# Tuning a minibinder against a gammaproteobacterial transcriptional regulator

The target is a transcriptional regulator from Gammaproteobacteria, possibly a single domain of it: MPINLSQTLKELQDKFGDQHAQIYELIAREDQVMSTYGLECATEIDSEIVALCLGDLVRSNYIKVFDKHNRRPAWEIVKDVAKAS

The starting design is a 93-residue helical minibinder: QKKISEYSKEELRKKSRKFLEKNGKEYFKKIAEVSDEKIYAKAFIESFDVVFNKLYNKVKKEKRNLTLDQFITSFFVKFQDNISDRVEELENQ

Backbone model:
């Protein structure tokens, strides 16, 4: 069952802020895995701030590293959200 | 729960390196295996210094009182991208 994107974005906006929600939404798009560089380009958010947002999202179990390729790590959403709480 | 304001810059640097050494094995094992040893070692050293200093300076300039976990996790995220990019750059020289 896919996550409830609208509810999750509202949670992220309330818990962290608009930038976290924006980054999560980009990663959550179907059939896409987003690199950190791709997220910087798409959002035009300062690279250090993107890293802070990604760190918060990883620590809170909203995203994880997609490790298909060792040379360029990328991000995907965590589909089992029950473990985050 | 502890905040980065409770640590000196050098204490934060040491904790960041320790976290990287403890938690980076799986993430970096494959890149280390497929890369030239000298290229990987150089990329690692350069990436650590650049990423740590830039993140620390940004956080201090903007007066963001992160928790230790927030700082270290963000450092790890940025290090993953930087080391991969630097290895790629050095391989193309």
């Amino acid at each position: 069952m896919p996550i409830n994107l609208s509810q999750t974005l509202k949670e992220l906006q309330d818990k962290f802020g608009d930038q976290h929600a924006q980054i999560y939404e980009l990663i959550a798009r179907e059939d896409q895995v987003m690199s950190t560089y791709g997220l910087e380009c798409a959002t035009e958010i300062d690279s250090e701030i993107v890293a802070l947002c990604l760190g918060d999202l990883v620590r809170s179990n909203y995203i994880k590293v997609f490790d298909k390729h060792n040379r360029r790590p990328a991000w995907e959403i965590v589909k089992d959200v029950a473990k985050a709480s | 729960q502890k905040k980065i304001s409770e640590y000196s810059k050098e204490e934060l640097r040491k904790k960041s390196r320790k976290f990287l050494e403890k938690n980076g094995k799986e993430y970096f094992k494959k890149i280390a295996e497929v890369s030239d040893e000298k290229i990987y070692a150089k990329a690692f050293i350069e990436s650590f210094d650049v990423v740590f200093n830039k993140l620390y300076n940004k956080v201090k300039k903007e007066k963001r009182n992160l928790t230790l976990d927030q700082f270290i996790t963000s450092f790890f995220v940025k290090f993953q991208d930087n080391i991969s990019d630097r290895v790629e750059e050095l391989e193309n020289q």

The binder's third helix lies across target Ala51, Leu52, Leu54 and Gly55, and reaches the target loop carrying Arg71 and Arg72. Its second helix brings lysines up to target Asp46 and Glu48. All structures and outcomes here come from a structural model: they are plausible predictions, and none has been measured.

Each step swaps binder residues in the baseline, the best design so far.

## 1. Lys58Leu and Asp69Gly

Lys58, in helix 2, forms a salt bridge with target Asp46 and lies against Glu48 and Ile49. Asp69, in helix 3, touches target Arg59. With these swaps, predicted binding suffers. The model cannot place the variant reliably. Glycine may weaken the helix, but neither swap is tested alone.

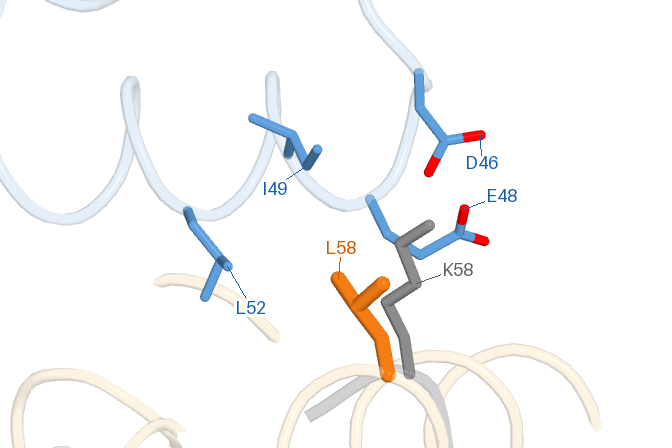
Lys58Leu near target Asp46, Glu48, Ile49 and Leu52, with the old side chain gray, the new one orange and target residues blue. The close-ups each come from a single predicted structure, whose polar contacts are dashed; a bond that most other predictions lack is treated as absent in the text.

## 2. Tyr27Leu and Ser74Tyr

Tyr27, in helix 1, grazes target Val65. Ser74, in helix 3, hydrogen-bonds to the backbone of target Ala51 and touches Leu52. If tested, this pair should come out far behind the baseline. No dependable pose emerges, perhaps because tyrosine needs more room than serine's close approach leaves.

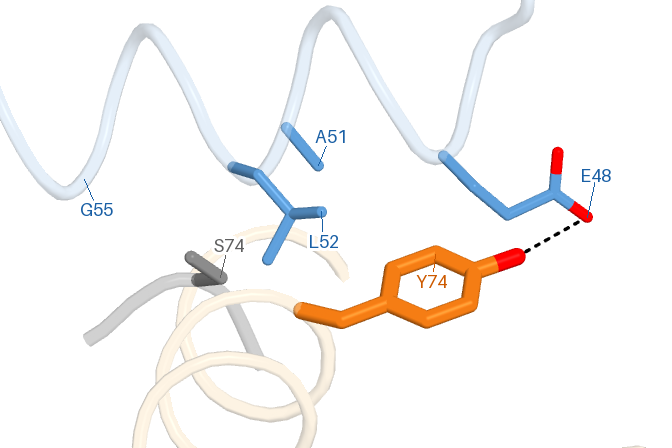
Ser74Tyr beside target Glu48, Ala51, Leu52 and Gly55.

## 3. Ser74Tyr

The serine facing target Ala51 and Leu52 now changes alone. The model's call: much worse. Placement is again uncertain, so this swap suffices to explain step 2, probably by crowding the target helix.

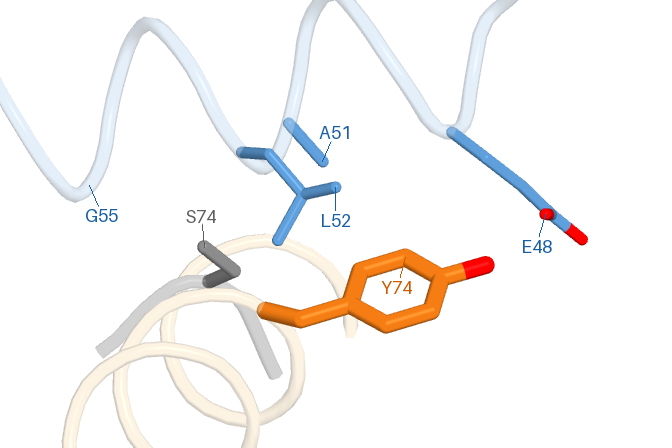
Ser74Tyr with target Glu48, Ala51, Leu52 and Gly55.

## 4. Lys54His and Ser84Ala

Lys54, in helix 2, pairs with target Glu48. Ser84, in helix 3, hydrogen-bonds to the backbone of target Arg71. The predicted outcome against the baseline is a loss, and the pose is unresolved. Histidine is mostly uncharged and alanine lacks a hydroxyl, so either could be responsible.

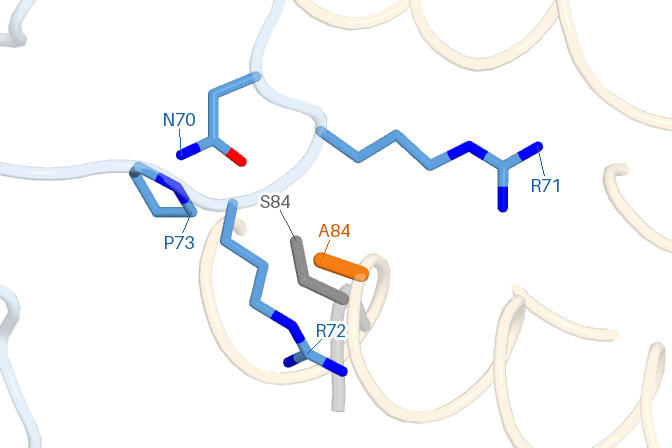
Ser84Ala beside target Asn70, Arg71, Arg72 and Pro73.

## 5. Glu62Asp

Glu62, in helix 2, only brushes target Ile49. The modelled affinity with this swap roughly equals the baseline's. Aspartate keeps the charge and the marginal contact. Elsewhere, binder Ile31 meets target Arg71 and binder Ser84 meets target Arg72, while binder Lys54 loses its salt bridge. The swap is not kept.

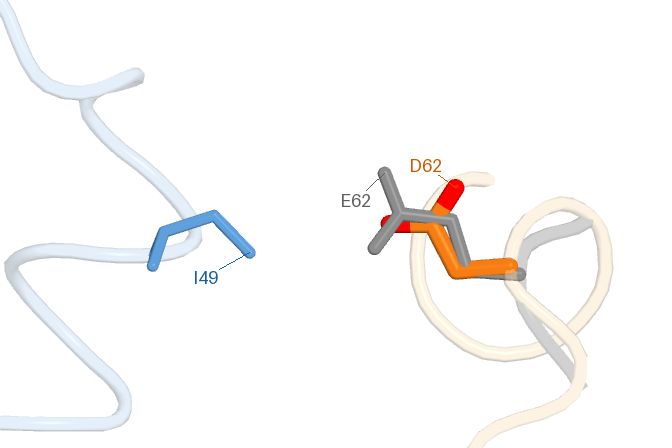
Glu62Asp next to target Ile49.

## 6. Leu66Ser and Asp69Trp

Leu66, in the loop before helix 3, rests on target Leu52, and Asp69 touches target Arg59. Here predicted binding suffers badly, and the model finds no trustworthy pose. Lost hydrophobic cover over target Leu52 or tryptophan's bulk could explain it.

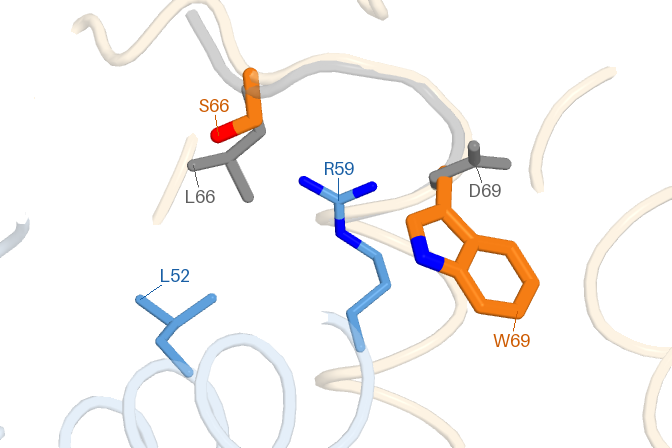
Asp69Trp and Leu66Ser, laid onto the earlier design's pose, with target Leu52 and Arg59.

## 7. Ser16Met and Val77Ile

Ser16, in helix 1, has no lasting target contact. Val77, in helix 3, sits against target Ala51, Leu54 and Trp75. If tested, the pair should come out far ahead, and it becomes the baseline.

Ile77 meets the same partners, and its extra carbon may fill that hydrophobic patch better. Met16 stays off the target, though it could act through the fold, so the credit is unassigned. Binder Lys78 gains contact with target Ser47, while binder Ser74 loses its hydrogen bond.

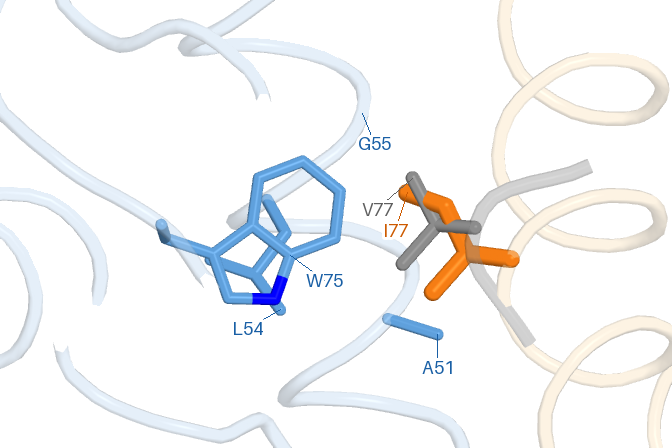
Val77Ile among target Ala51, Leu54, Gly55 and Trp75.

## 8. Lys30Glu and Ile31Met

In helix 1, Lys30 now skims target His69 and Ile31 leans on target Arg71. The computed call: no real difference. The new residues keep those contacts, suggesting a tolerant edge of the interface. The baseline stands.

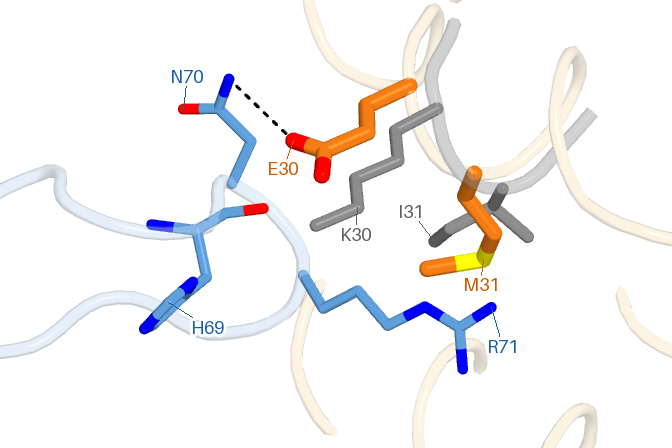
Lys30Glu and Ile31Met near target His69, Asn70 and Arg71.

## 9. Ser74Ala and Ile77Val

Ser74 touches target Ala51 and Leu52, and Ile77 touches target Ala51, Leu54 and Trp75. The predicted outcome is a wash, so neither swap is kept. Ala74 holds serine's contacts, while Val77 loses target Leu54. Either alanine offsets the smaller valine, or isoleucine matters less than step 7 suggests.

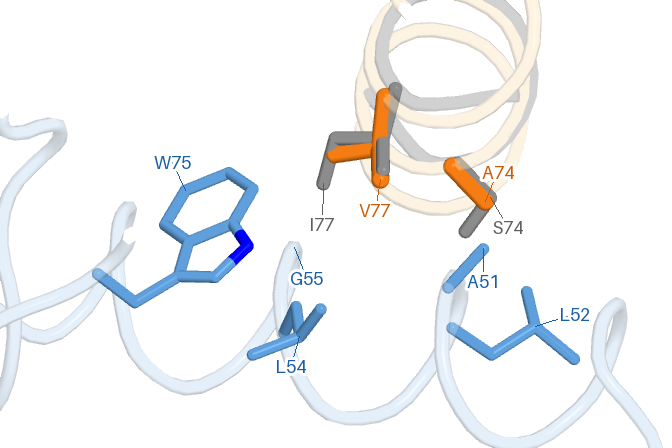
Ile77Val and Ser74Ala with target Ala51, Leu52, Leu54, Gly55 and Trp75.

## 10. Lys58Arg and Lys78Leu

Lys58 pairs with target Asp46. Lys78, in helix 3, pairs with target Glu40, hydrogen-bonds to Ser47 and touches Ala51. The expected affinity exceeds the baseline's, and both swaps carry forward.

Arg58 bridges to both target Asp46 and Glu48. Leu78 gives up the polar bonds and nestles against target Ser47, Glu48 and Ala51. Binder Leu55 and Val59 close onto target Leu52 as binder Leu66 leaves it. Better charge pairing or better nonpolar packing could underlie the gain.

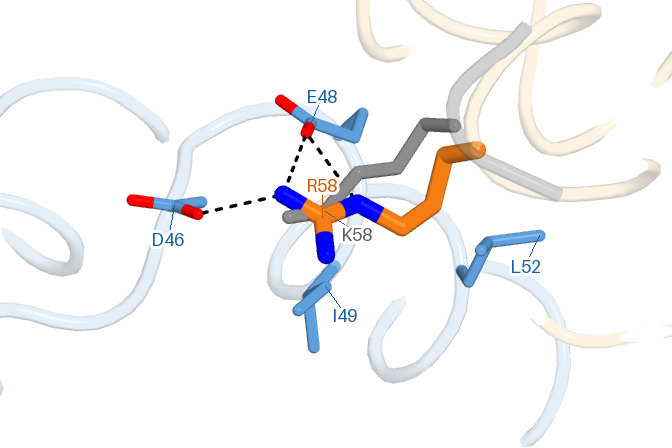
Lys58Arg with target Asp46, Glu48, Ile49 and Leu52.

## 11. Lys54Arg and Ser74Tyr

Lys54 hydrogen-bonds to target Ser47 and touches Glu48. Ser74 again bonds to the backbone of target Ala51. On this pair, modelled binding suffers.

Arg54 adds a salt bridge to target Glu48. Tyr74 trades the backbone bond for one to target Asp56 and lies over Leu52 and Gly55. However, binder Leu55 and Val59 leave target Leu52, and binder Thr73 loses its hydrogen bond to target Arg59. The ring may wedge the surfaces apart.

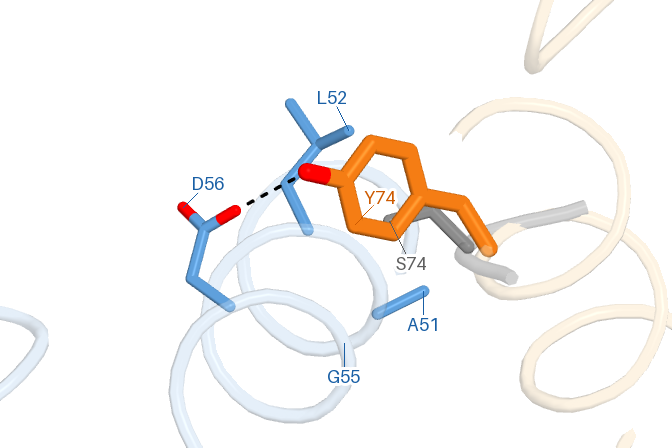
Ser74Tyr against target Ala51, Leu52, Gly55 and Asp56.

## 12. Gln70Glu and Ser74Tyr

Gln70, in helix 3, lies against target Arg59, and Ser74 bonds to target Ala51. If tested, this variant should fall behind the baseline. Glu70 keeps glutamine's contact. Tyr74 reaches target Asp56 while binder Val59 and Thr73 suffer the same losses as before, which points to the tyrosine.

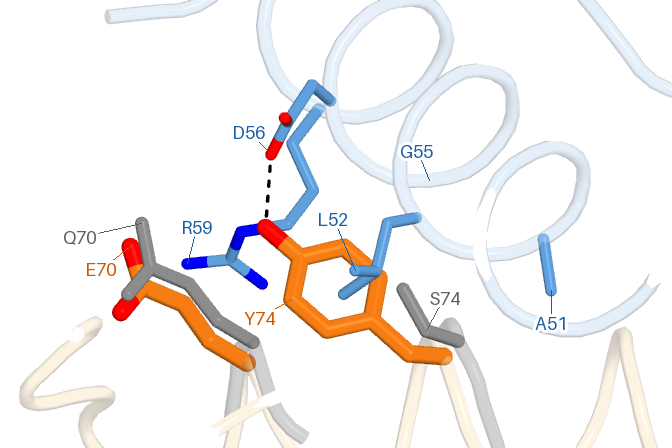
Ser74Tyr and Gln70Glu with target Ala51, Leu52, Gly55, Asp56 and Arg59.

## 13. Ile31Leu and Arg58Ala

Ile31 touches target Arg71, and Arg58 bridges to target Asp46 and Glu48. The model's call: about the same, so the baseline stays. Leu31 keeps its contact, but Ala58 merely touches target Glu48, and binder Glu62 settles against target Ile49. The salt bridges seem dispensable, perhaps because water competes for them. That hints that Leu78 matters more in step 10.

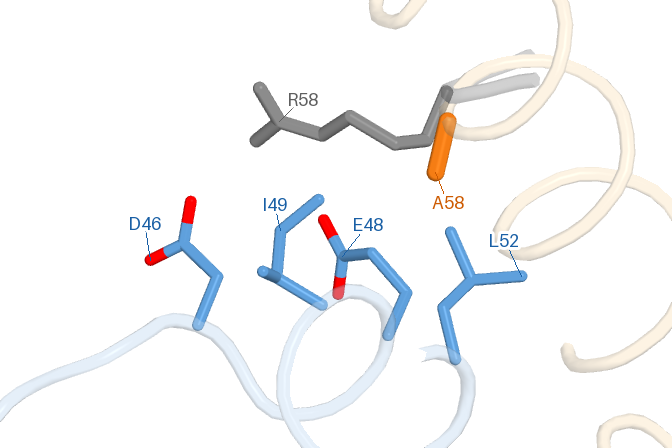
Arg58Ala near target Asp46, Glu48, Ile49 and Leu52.

## 14. Lys14Glu and Ser74Tyr

Lys14, in helix 1, makes no steady contact, while Ser74 sits against target Ala51 and Leu52. The computed outcome is a loss. Glu14 also stays clear of the target. Tyr74 repeats its bond to target Asp56 and the same neighbouring contacts go, making it the likelier cause.

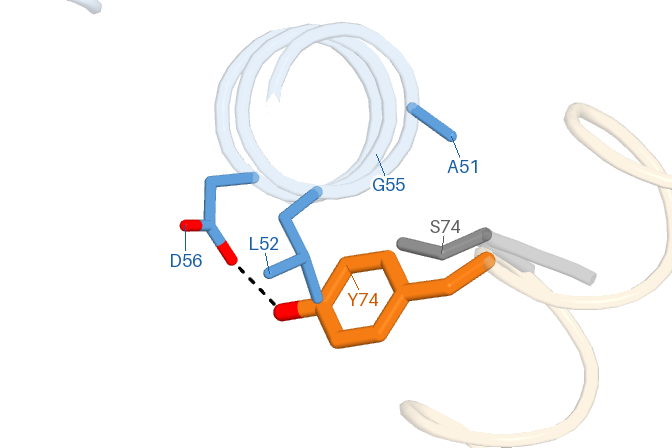
Ser74Tyr beside target Ala51, Leu52, Gly55 and Asp56.

## 15. Ser74Tyr

Ser74, bonded to the backbone of target Ala51, changes alone in the current baseline. The predicted affinity trails the baseline's. Tyr74 bonds to target Asp56, but binder Leu55 and Val59 come off target Leu52, and binder Thr73 loses its bond to target Arg59. The new contacts apparently cannot repay the disturbance around them.

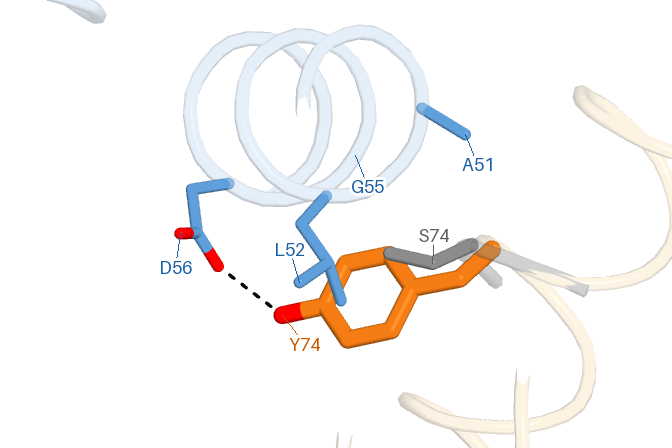
Ser74Tyr with target Ala51, Leu52, Gly55 and Asp56.

## 16. Gln70Glu

Gln70, lying against target Arg59, also changes alone. Predicted binding is essentially unaffected. Glu70 touches the arginine without forming a salt bridge, so a nearby opposite charge seems to add little. Glutamine stays.

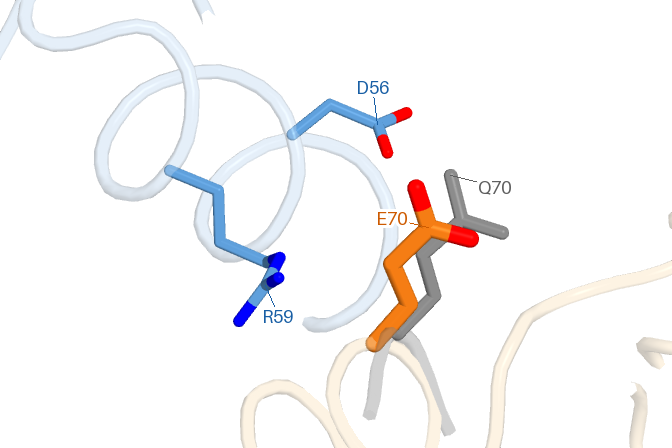
Gln70Glu near target Asp56 and Arg59.

## 17. Ile77Val and Asp81Thr

Ile77 covers target Ala51, Leu54 and Trp75. Asp81, one helical turn along, touches target Thr36 and pairs with Arg72, although it lies close to the like-charged Glu40. If tested, the pair should come out far behind the baseline.

Val77 keeps the same partners, whereas Thr81 loses the salt bridge and only grazes target Thr36. Since valine is tolerated in step 9, losing Asp81 is the likelier cause, though it is not isolated.

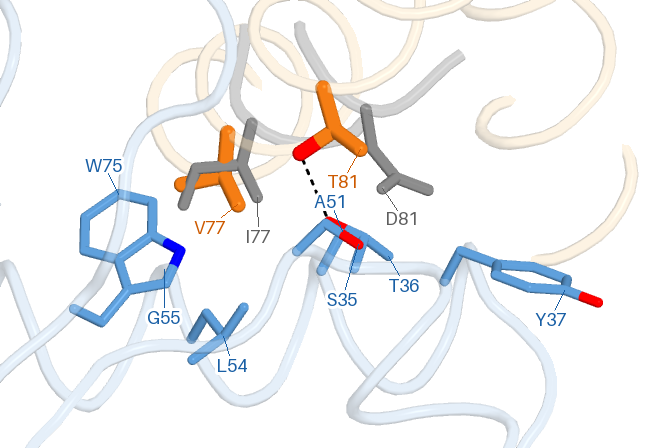
Ile77Val and Asp81Thr with target Ser35, Thr36, Tyr37, Ala51, Leu54, Gly55 and Trp75.

## 18. Asp85Thr

Asp85, in helix 3, forms a salt bridge with target Arg72. The modelled call: better, and the swap is kept. Thr85 hydrogen-bonds to the same arginine. Binder Asp81 and Glu88 pair with it in the resulting complex, so a neutral residue between them may ease the crowding of negative charge.

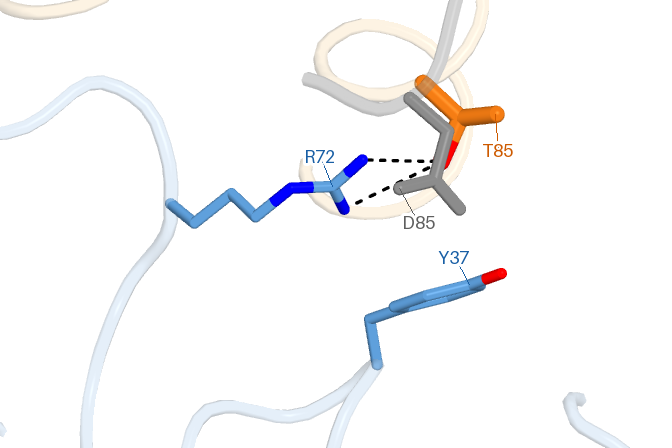
Asp85Thr beside target Tyr37 and Arg72.

## The final design

The best design overall carries Ser16Met, Lys58Arg, Val77Ile, Lys78Leu and Asp85Thr. It is predicted to bind far better than the start, with a confidently modelled interface.

Its sequence is: QKKISEYSKEELRKKMRKFLEKNGKEYFKKIAEVSDEKIYAKAFIESFDVVFNKLYNRVKKEKRNLTLDQFITSFFILFQDNISTRVEELENQ

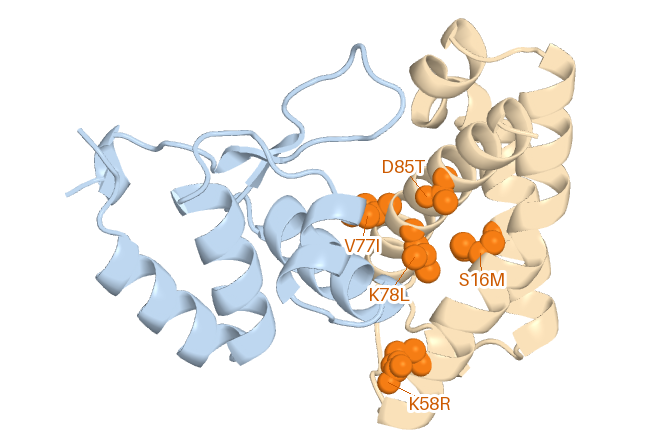
The whole final complex, target pale blue and binder pale orange, with side chains that differ from the start as orange spheres.

## What this target wants

The predictions favor a close, largely nonpolar fit along binder helix 3. Isoleucine at 77 covers target Ala51, Leu54 and Trp75, and leucine at 78 lies beside Ala51, though each arrives with a second swap. Binder Leu55 and Val59 cover target Leu52. Position 74 needs to stay small, as serine or perhaps alanine.

Around target Arg71 and Arg72, the models favor polar partners: Asp81, Ser84 and a neutral Thr85, with Glu88 and Glu91 supplying further salt bridges. Arg58 complements target Asp46 and Glu48 but appears optional, and binder positions 30, 31, 62 and 70 tolerate the swaps tried.

The clearest thing to avoid is tyrosine at 74, which lowers predicted binding every time, even when it makes new contacts. Replacing Asp81, Ser84 or Leu66, or putting glycine or tryptophan at 69, also looks risky, although that evidence comes only from paired swaps.